# Substitutions in a minibinder against an actinomycete helix-turn-helix protein

The binder covered a surface of helices and adjoining loops on its target, a helix-turn-helix domain-containing protein from Actinomycetes. This surface combined arginines, asparagines and threonines with a small nonpolar patch.

Target sequence, possibly one domain of the protein: MNRLTAQEQRVAQLAAEQLTNREIGVQLRISHRTVGHHLGNVFAKLGINTRTELSHLHAGCELS

Starting binder, 93 residues: MSRMYDRIVRRLIEEFGIPRADAEAIASAAMRRIERRSGSSPISRRVASDALSEVINEFARNGASSPRSAANIRGAWGYSDDIIYDILDELAR

Folding the sequences together gives this model.
């Protein structure tokens, strides 16, 4: 199953907005190490490699 | 070897337990992509982070020296931005 958890969804949304792992951690009140763990899972579940791909996917597919 | 290369290698070994040979291969491949994409321009965080993230994924899937190394490399995938951010901050000093 490739469904994002609630926390993974929140991390993915902020990463697509180009916040750093440290900035995401501050906003969500979690360590940046935990953010990195979530982001790795987001990349794997969505079949993408980079934050840039995440931003492109978010912008291109969210309204369909 | 560049200062960025050396720092990438160090972080992959120290923070993620990636064997030196694999850490060097990852850093080398990442630097080639960064240099190609930056040319003579200053290296941007986005370019460097994306390059490292791409290479980490490739090595986790097919380039690692052992299954244990592949697992450690996979664990580093979501941290490319942190690695690059810290290195660029260190080099600016």
């Amino acid at each position: 199953m490739n469904r994002l958890t609630a926390q993974e969804q929140r991390v993915a949304q902020l990463a697509a907005e180009q916040l750093t792992n440290r900035e995401i951690g501050v906003q969500l009140r979690i360590s940046h190490r935990t953010v990195g763990h979530h982001l790795g899972n987001v990349f794997a579940k969505l079949g993408i490699n980079t934050r840039t791909e995440l931003s492109h996917l978010h912008a291109g597919c969210e309204l369909s | 070897m560049s200062r960025m290369y050396d720092r990438i290698v160090r972080r992959l070994i120290e923070e993620f337990g990636i064997p030196r040979a694999d850490a060097e291969a990852i850093a080398s491949a990442a630097m080639r992509r960064i240099e190609r994409r930056s040319g003579s321009s200053p290296i941007s965080r986005r370019v460097a982070s994306d390059a490292l993230s791409e290479v980490i994924n490739e090595f986790a899937r097919n380039g690692a020296s052992s299954p244990r190394s592949a697992a450690n490399i996979r664990g580093a995938w979501g941290y490319s931005d942190d690695i690059i951010y810290d290195i660029l901050d260190e080099l600016a000093r």

All structures and binding outcomes described here came from computation, and none was measured.

At the start, binder helix 3 lay against target Q18, N49, T50 and T52. On binder helix 4, W77 rested on target F43, A44 and N49, while D81 and D86 formed salt bridges with target R51 and R22, respectively. Each mutant was built on the best design so far and compared with it.

## D81→N, D82→E and D86→E

Once D81→N, D82→E and D86→E were in the sequence, predicted affinity was lower. The original aspartates had engaged target R51, N21, H32 and R22. Neutralizing one and lengthening the others may have disturbed these pairings, but the mutant could not be placed reliably on the target.

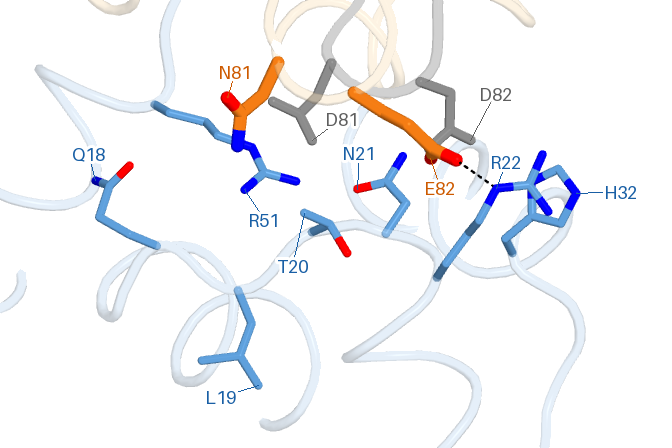
D81→N and D82→E, with old side chains in gray and new ones in orange, near target N21, R22, H32 and R51 in blue. In every panel, a dashed line is a polar contact in that particular model; only those that persist from model to model count as bonds in the text.

## R46→N, N57→Y and D81→Y

Bearing R46→N, N57→Y and D81→Y, the binder was predicted to bind with about the same strength, and the changes were not kept. Binder N46 still hydrogen-bonded to target Q18, and binder Y57 lay against target N49. Binder Y81 traded a salt bridge for contact with target Q18, T20 and R51. Losses elsewhere, including binder W77's hydrogen bond, may have offset any gain.

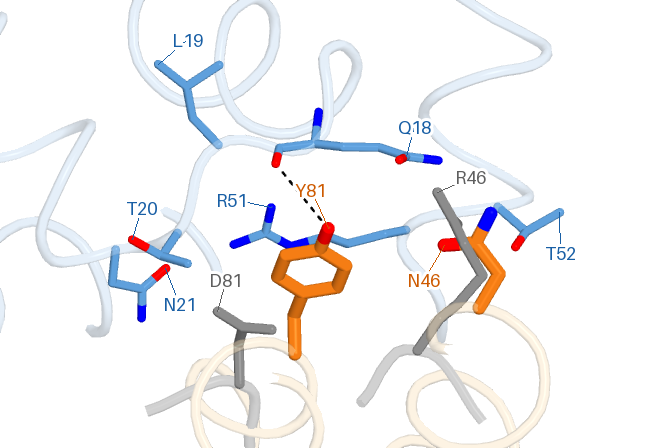
D81→Y and R46→N near target Q18, T20, R51 and T52.

## R46→Q

After R46→Q alone, the modelled binder held on about as tightly as the starting design, which stayed in place. Glutamine preserved the hydrogen bond to target T52 but lost target Q18, suggesting that arginine's reach and charge were dispensable.

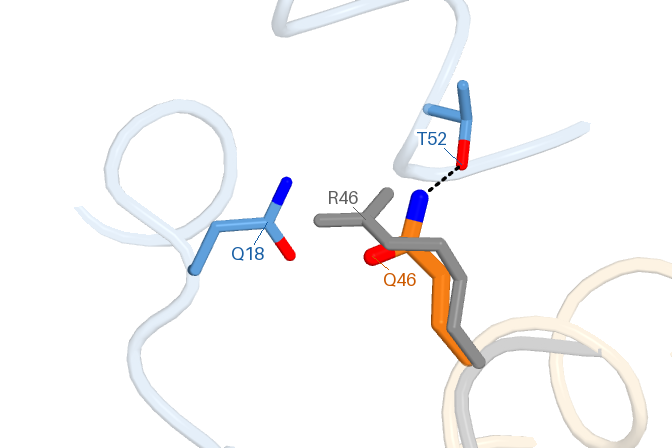
R46→Q beside target Q18 and T52.

## S53→H, W77→H and D86→Q

For S53→H, W77→H and D86→Q, the prediction was far worse, and no dependable bound arrangement emerged. Binder S53 and W77 had both hydrogen-bonded to the backbone of target N49. Taking tryptophan's large ring off the nonpolar patch was a plausible cause, although that change was never isolated.

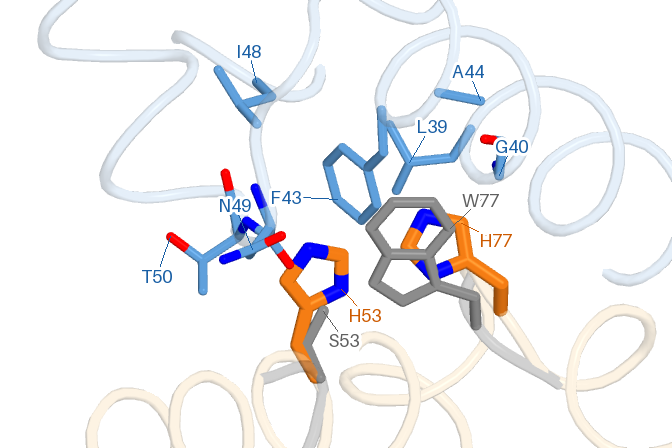
W77→H and S53→H, overlaid on the earlier design's pose, near target F43, A44 and N49.

## D81→L

With D81→L, recognition of the target was expected to continue largely unaltered, so the starting design remained. Leucine gave up the salt bridge but touched target Q18, T20 and R51. Packing could apparently stand in for charge here.

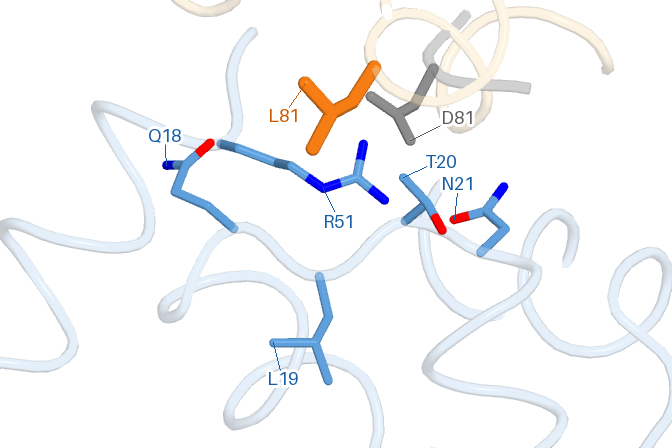
D81→L among target Q18, T20 and R51.

## R46→Q, Y79→H and D81→Y

Once R46→Q, Y79→H and D81→Y were in place, computed affinity was far higher, and this mutant became the best design so far. Binder Q46 hydrogen-bonded to target T52. The smaller ring of binder H79 stayed on target R33 and G36 but lost tyrosine's hydrogen bonds, while binder Y81 lay across target T20 and R51. Binder D82 also exchanged its hydrogen bond to target H32 for one to the backbone of target N21.

Both R46→Q and D81→Y had appeared in neutral mutants, which pointed to Y79→H or the combination without separating the two.

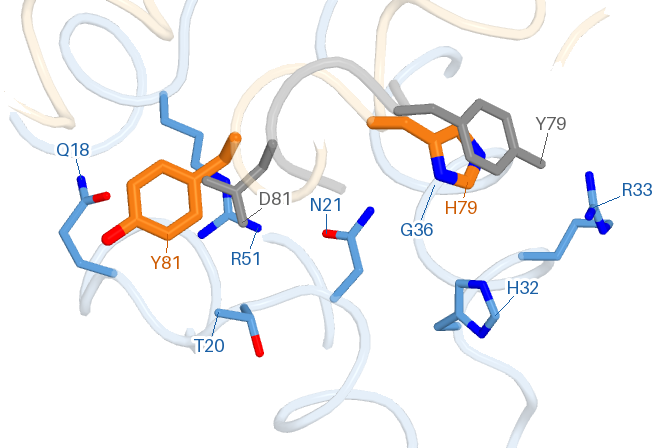
Y79→H and D81→Y near target T20, R33, G36 and R51.

## G78→N

Bearing G78→N, the binder was predicted to bind far less strongly, and its placement became uncertain. The glycine backbone had hydrogen-bonded to target N21. Such a close approach probably left little room for a side chain.

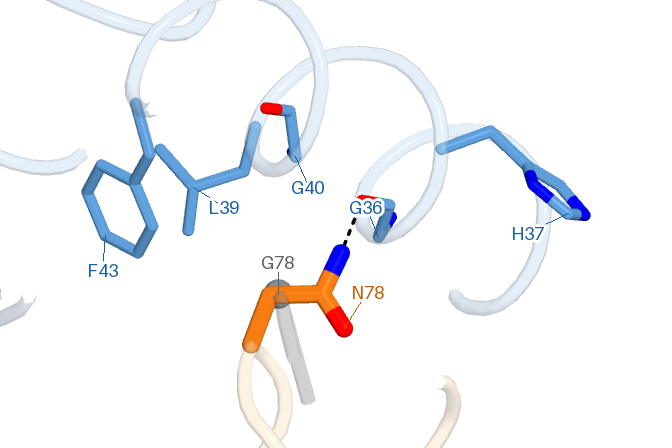
G78→N facing target G36, L39 and G40.

## D86→R

After D86→R, the modelled binder held on more loosely than the best design so far. Aspartate had only grazed target R22 in that design, but arginine put a positive charge beside it, making repulsion the likely cost.

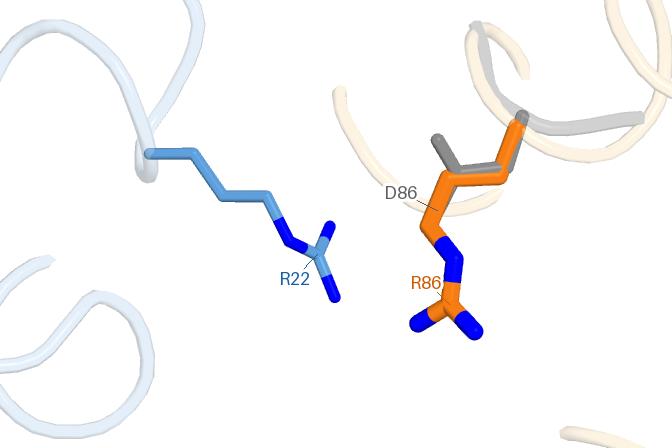
D86→R next to target R22.

## H79→L

The computed verdict on H79→L was far worse, with no trustworthy complex to inspect. Histidine had rested on target R33 and G36, a site that may suit a flat, polar ring better than a branched hydrocarbon.

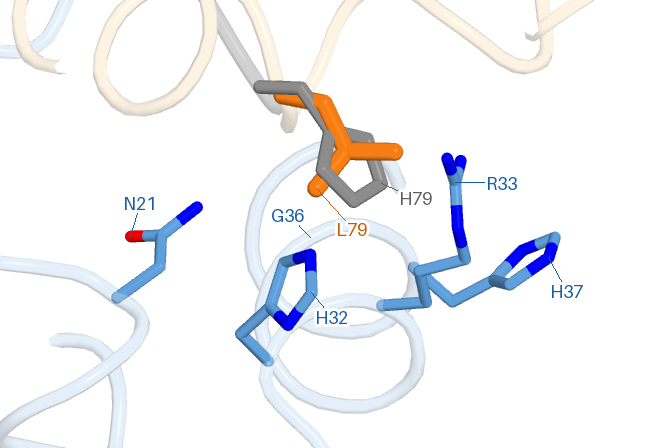
H79→L near target H32, R33 and G36.

## Q46→R, V55→A and H79→Q

With Q46→R, V55→A and H79→Q, recognition was predicted to deteriorate. Binder R46 scarcely reached target T52, and binder position 55 made no lasting contact before or after. Binder Q79 engaged target N21, H32 and G36, and binder R74 gained target G40 and N41. These contacts did not clearly explain the decline.

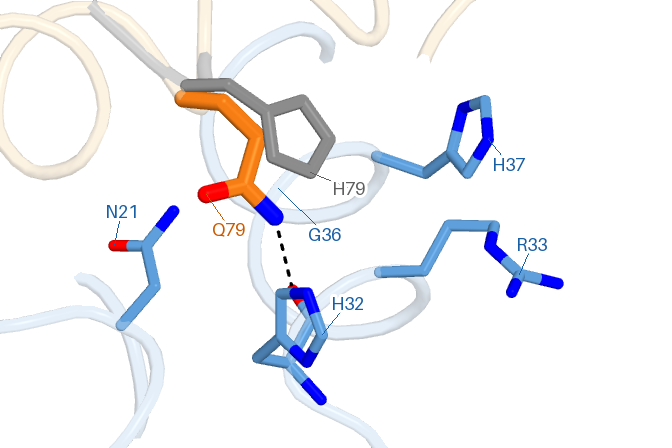
H79→Q among target N21, H32, R33 and G36.

## D50→N, G78→L and D82→H

Once D50→N, G78→L and D82→H were introduced, predicted affinity was far lower, and no reliable binding mode was found. Binder D50 had hydrogen-bonded to target T52, and binder D82 had formed a salt bridge with target R51. Crowding at binder position 78 would fit the G78→N result, but losing either acid could also have contributed.

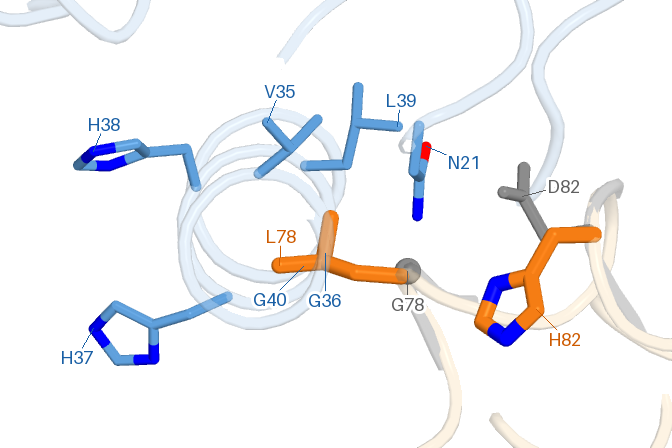
D82→H and G78→L, overlaid on the earlier design's pose, near target N21, G36 and L39.

## D82→E

Bearing D82→E, the binder was expected to bind less strongly. Glutamate formed a salt bridge with target R22 but lost the hydrogen bond to that residue's backbone, along with contacts to target T20 and R51. Because charge was conserved, the shorter side chain probably fitted better.

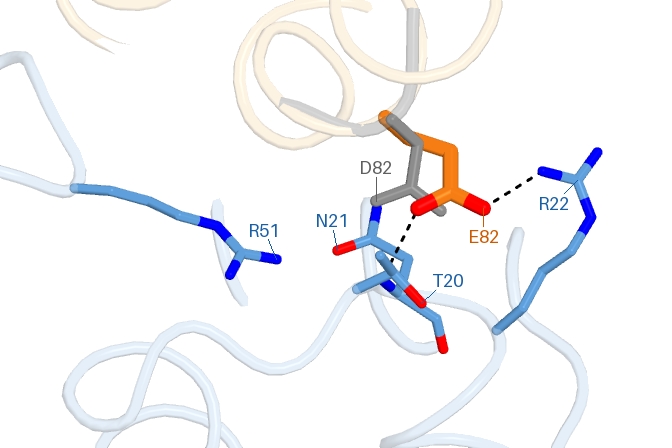
D82→E among target T20, N21, R22 and R51.

## N57→I

After N57→I, the modelled binder held on more tightly than the best design so far, and the change was carried forward. A hydrogen bond to target N49 gave way to packing against it, and binder W77 gained contact with target G40. Compact nonpolar packing may have been worth more than a hydrogen bond for which water competes.

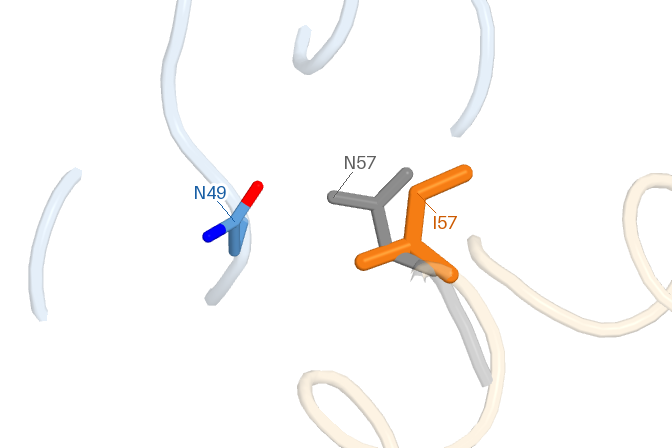
N57→I beside target N49.

## S53→G

For S53→G, the prediction was worse. Serine had hydrogen-bonded to the backbone of target N49 and touched target T50, whereas glycine only brushed the former. Binder E54 also lost target T50. The missing hydroxyl and a more flexible helix could both have mattered.

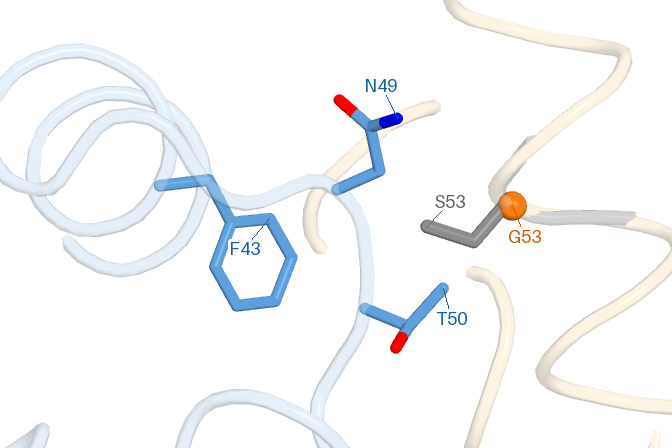
S53→G near target F43, N49 and T50.

## E15→D, D50→E and E54→K

With E15→D, D50→E and E54→K, recognition was predicted to deteriorate sharply. Binder position 15 lost a marginal contact with target R33. Binder E50 and K54 still touched target T50, but the hydrogen bond from binder position 50 to target T52 disappeared. That loss, or added positive charge facing an arginine-rich target, may have contributed, though the contact differences were modest for so large a drop.

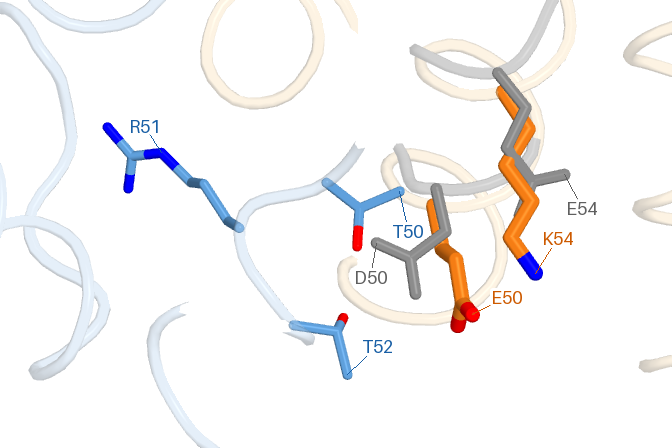
D50→E and E54→K near target T50, R51 and T52.

## S53→Q, I57→V and D86→E

Once S53→Q, I57→V and D86→E were in the sequence, computed affinity was far lower, and the binder had no well-defined position. Binder S53 and I57 had met target N49, and binder D86 had paired with target R22. Altered side-chain lengths may have spoiled these fits, but no single change could be blamed.

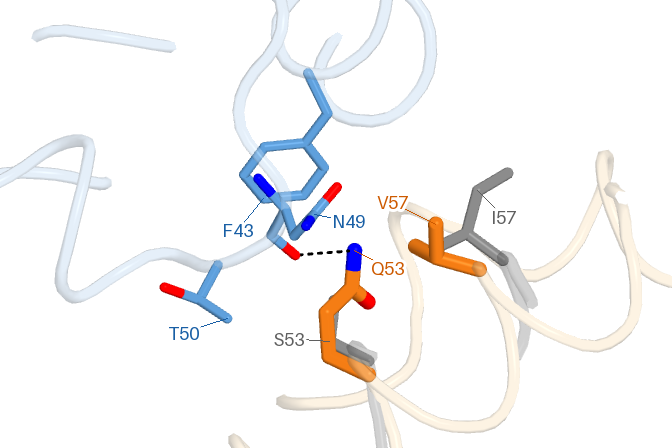
S53→Q and I57→V near target F43, N49 and T50.

## The final design and the target's preferences

The best design overall carried R46→Q, N57→I, Y79→H and D81→Y, and was predicted to bind far better than the start.

Final sequence: MSRMYDRIVRRLIEEFGIPRADAEAIASAAMRRIERRSGSSPISRQVASDALSEVIIEFARNGASSPRSAANIRGAWGHSYDIIYDILDELAR

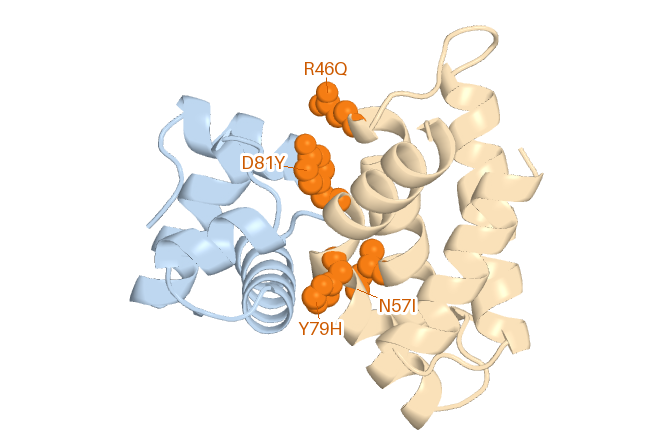
The final complex, with the target in pale blue, the binder in pale orange and the changed side chains as orange spheres.

On binder helix 3, the predictions favored short polar side chains, D50 and S53, to hydrogen-bond with target T52 and the backbone of target N49, and nonpolar I57 to pack beside them. Binder position 46 seemed less important and made no steady contact in the final complex.

On binder helix 4, they favored W77 over the nonpolar patch, glycine at 78, and histidine at 79 against target R33 and G36. Binder Y81 and Y85 covered target T20 with aromatic rings. The short acids at binder D82 and D86 suited the backbone of target N21 and R22 and the charge of target R22, respectively.

Single changes argued against a larger residue at binder position 78, leucine at 79, a longer acid at 82, positive charge at 86 and glycine at 53. Replacing binder D50 or W77, or enlarging binder S53, also looked unfavorable in the predictions, although these were tried only alongside other changes.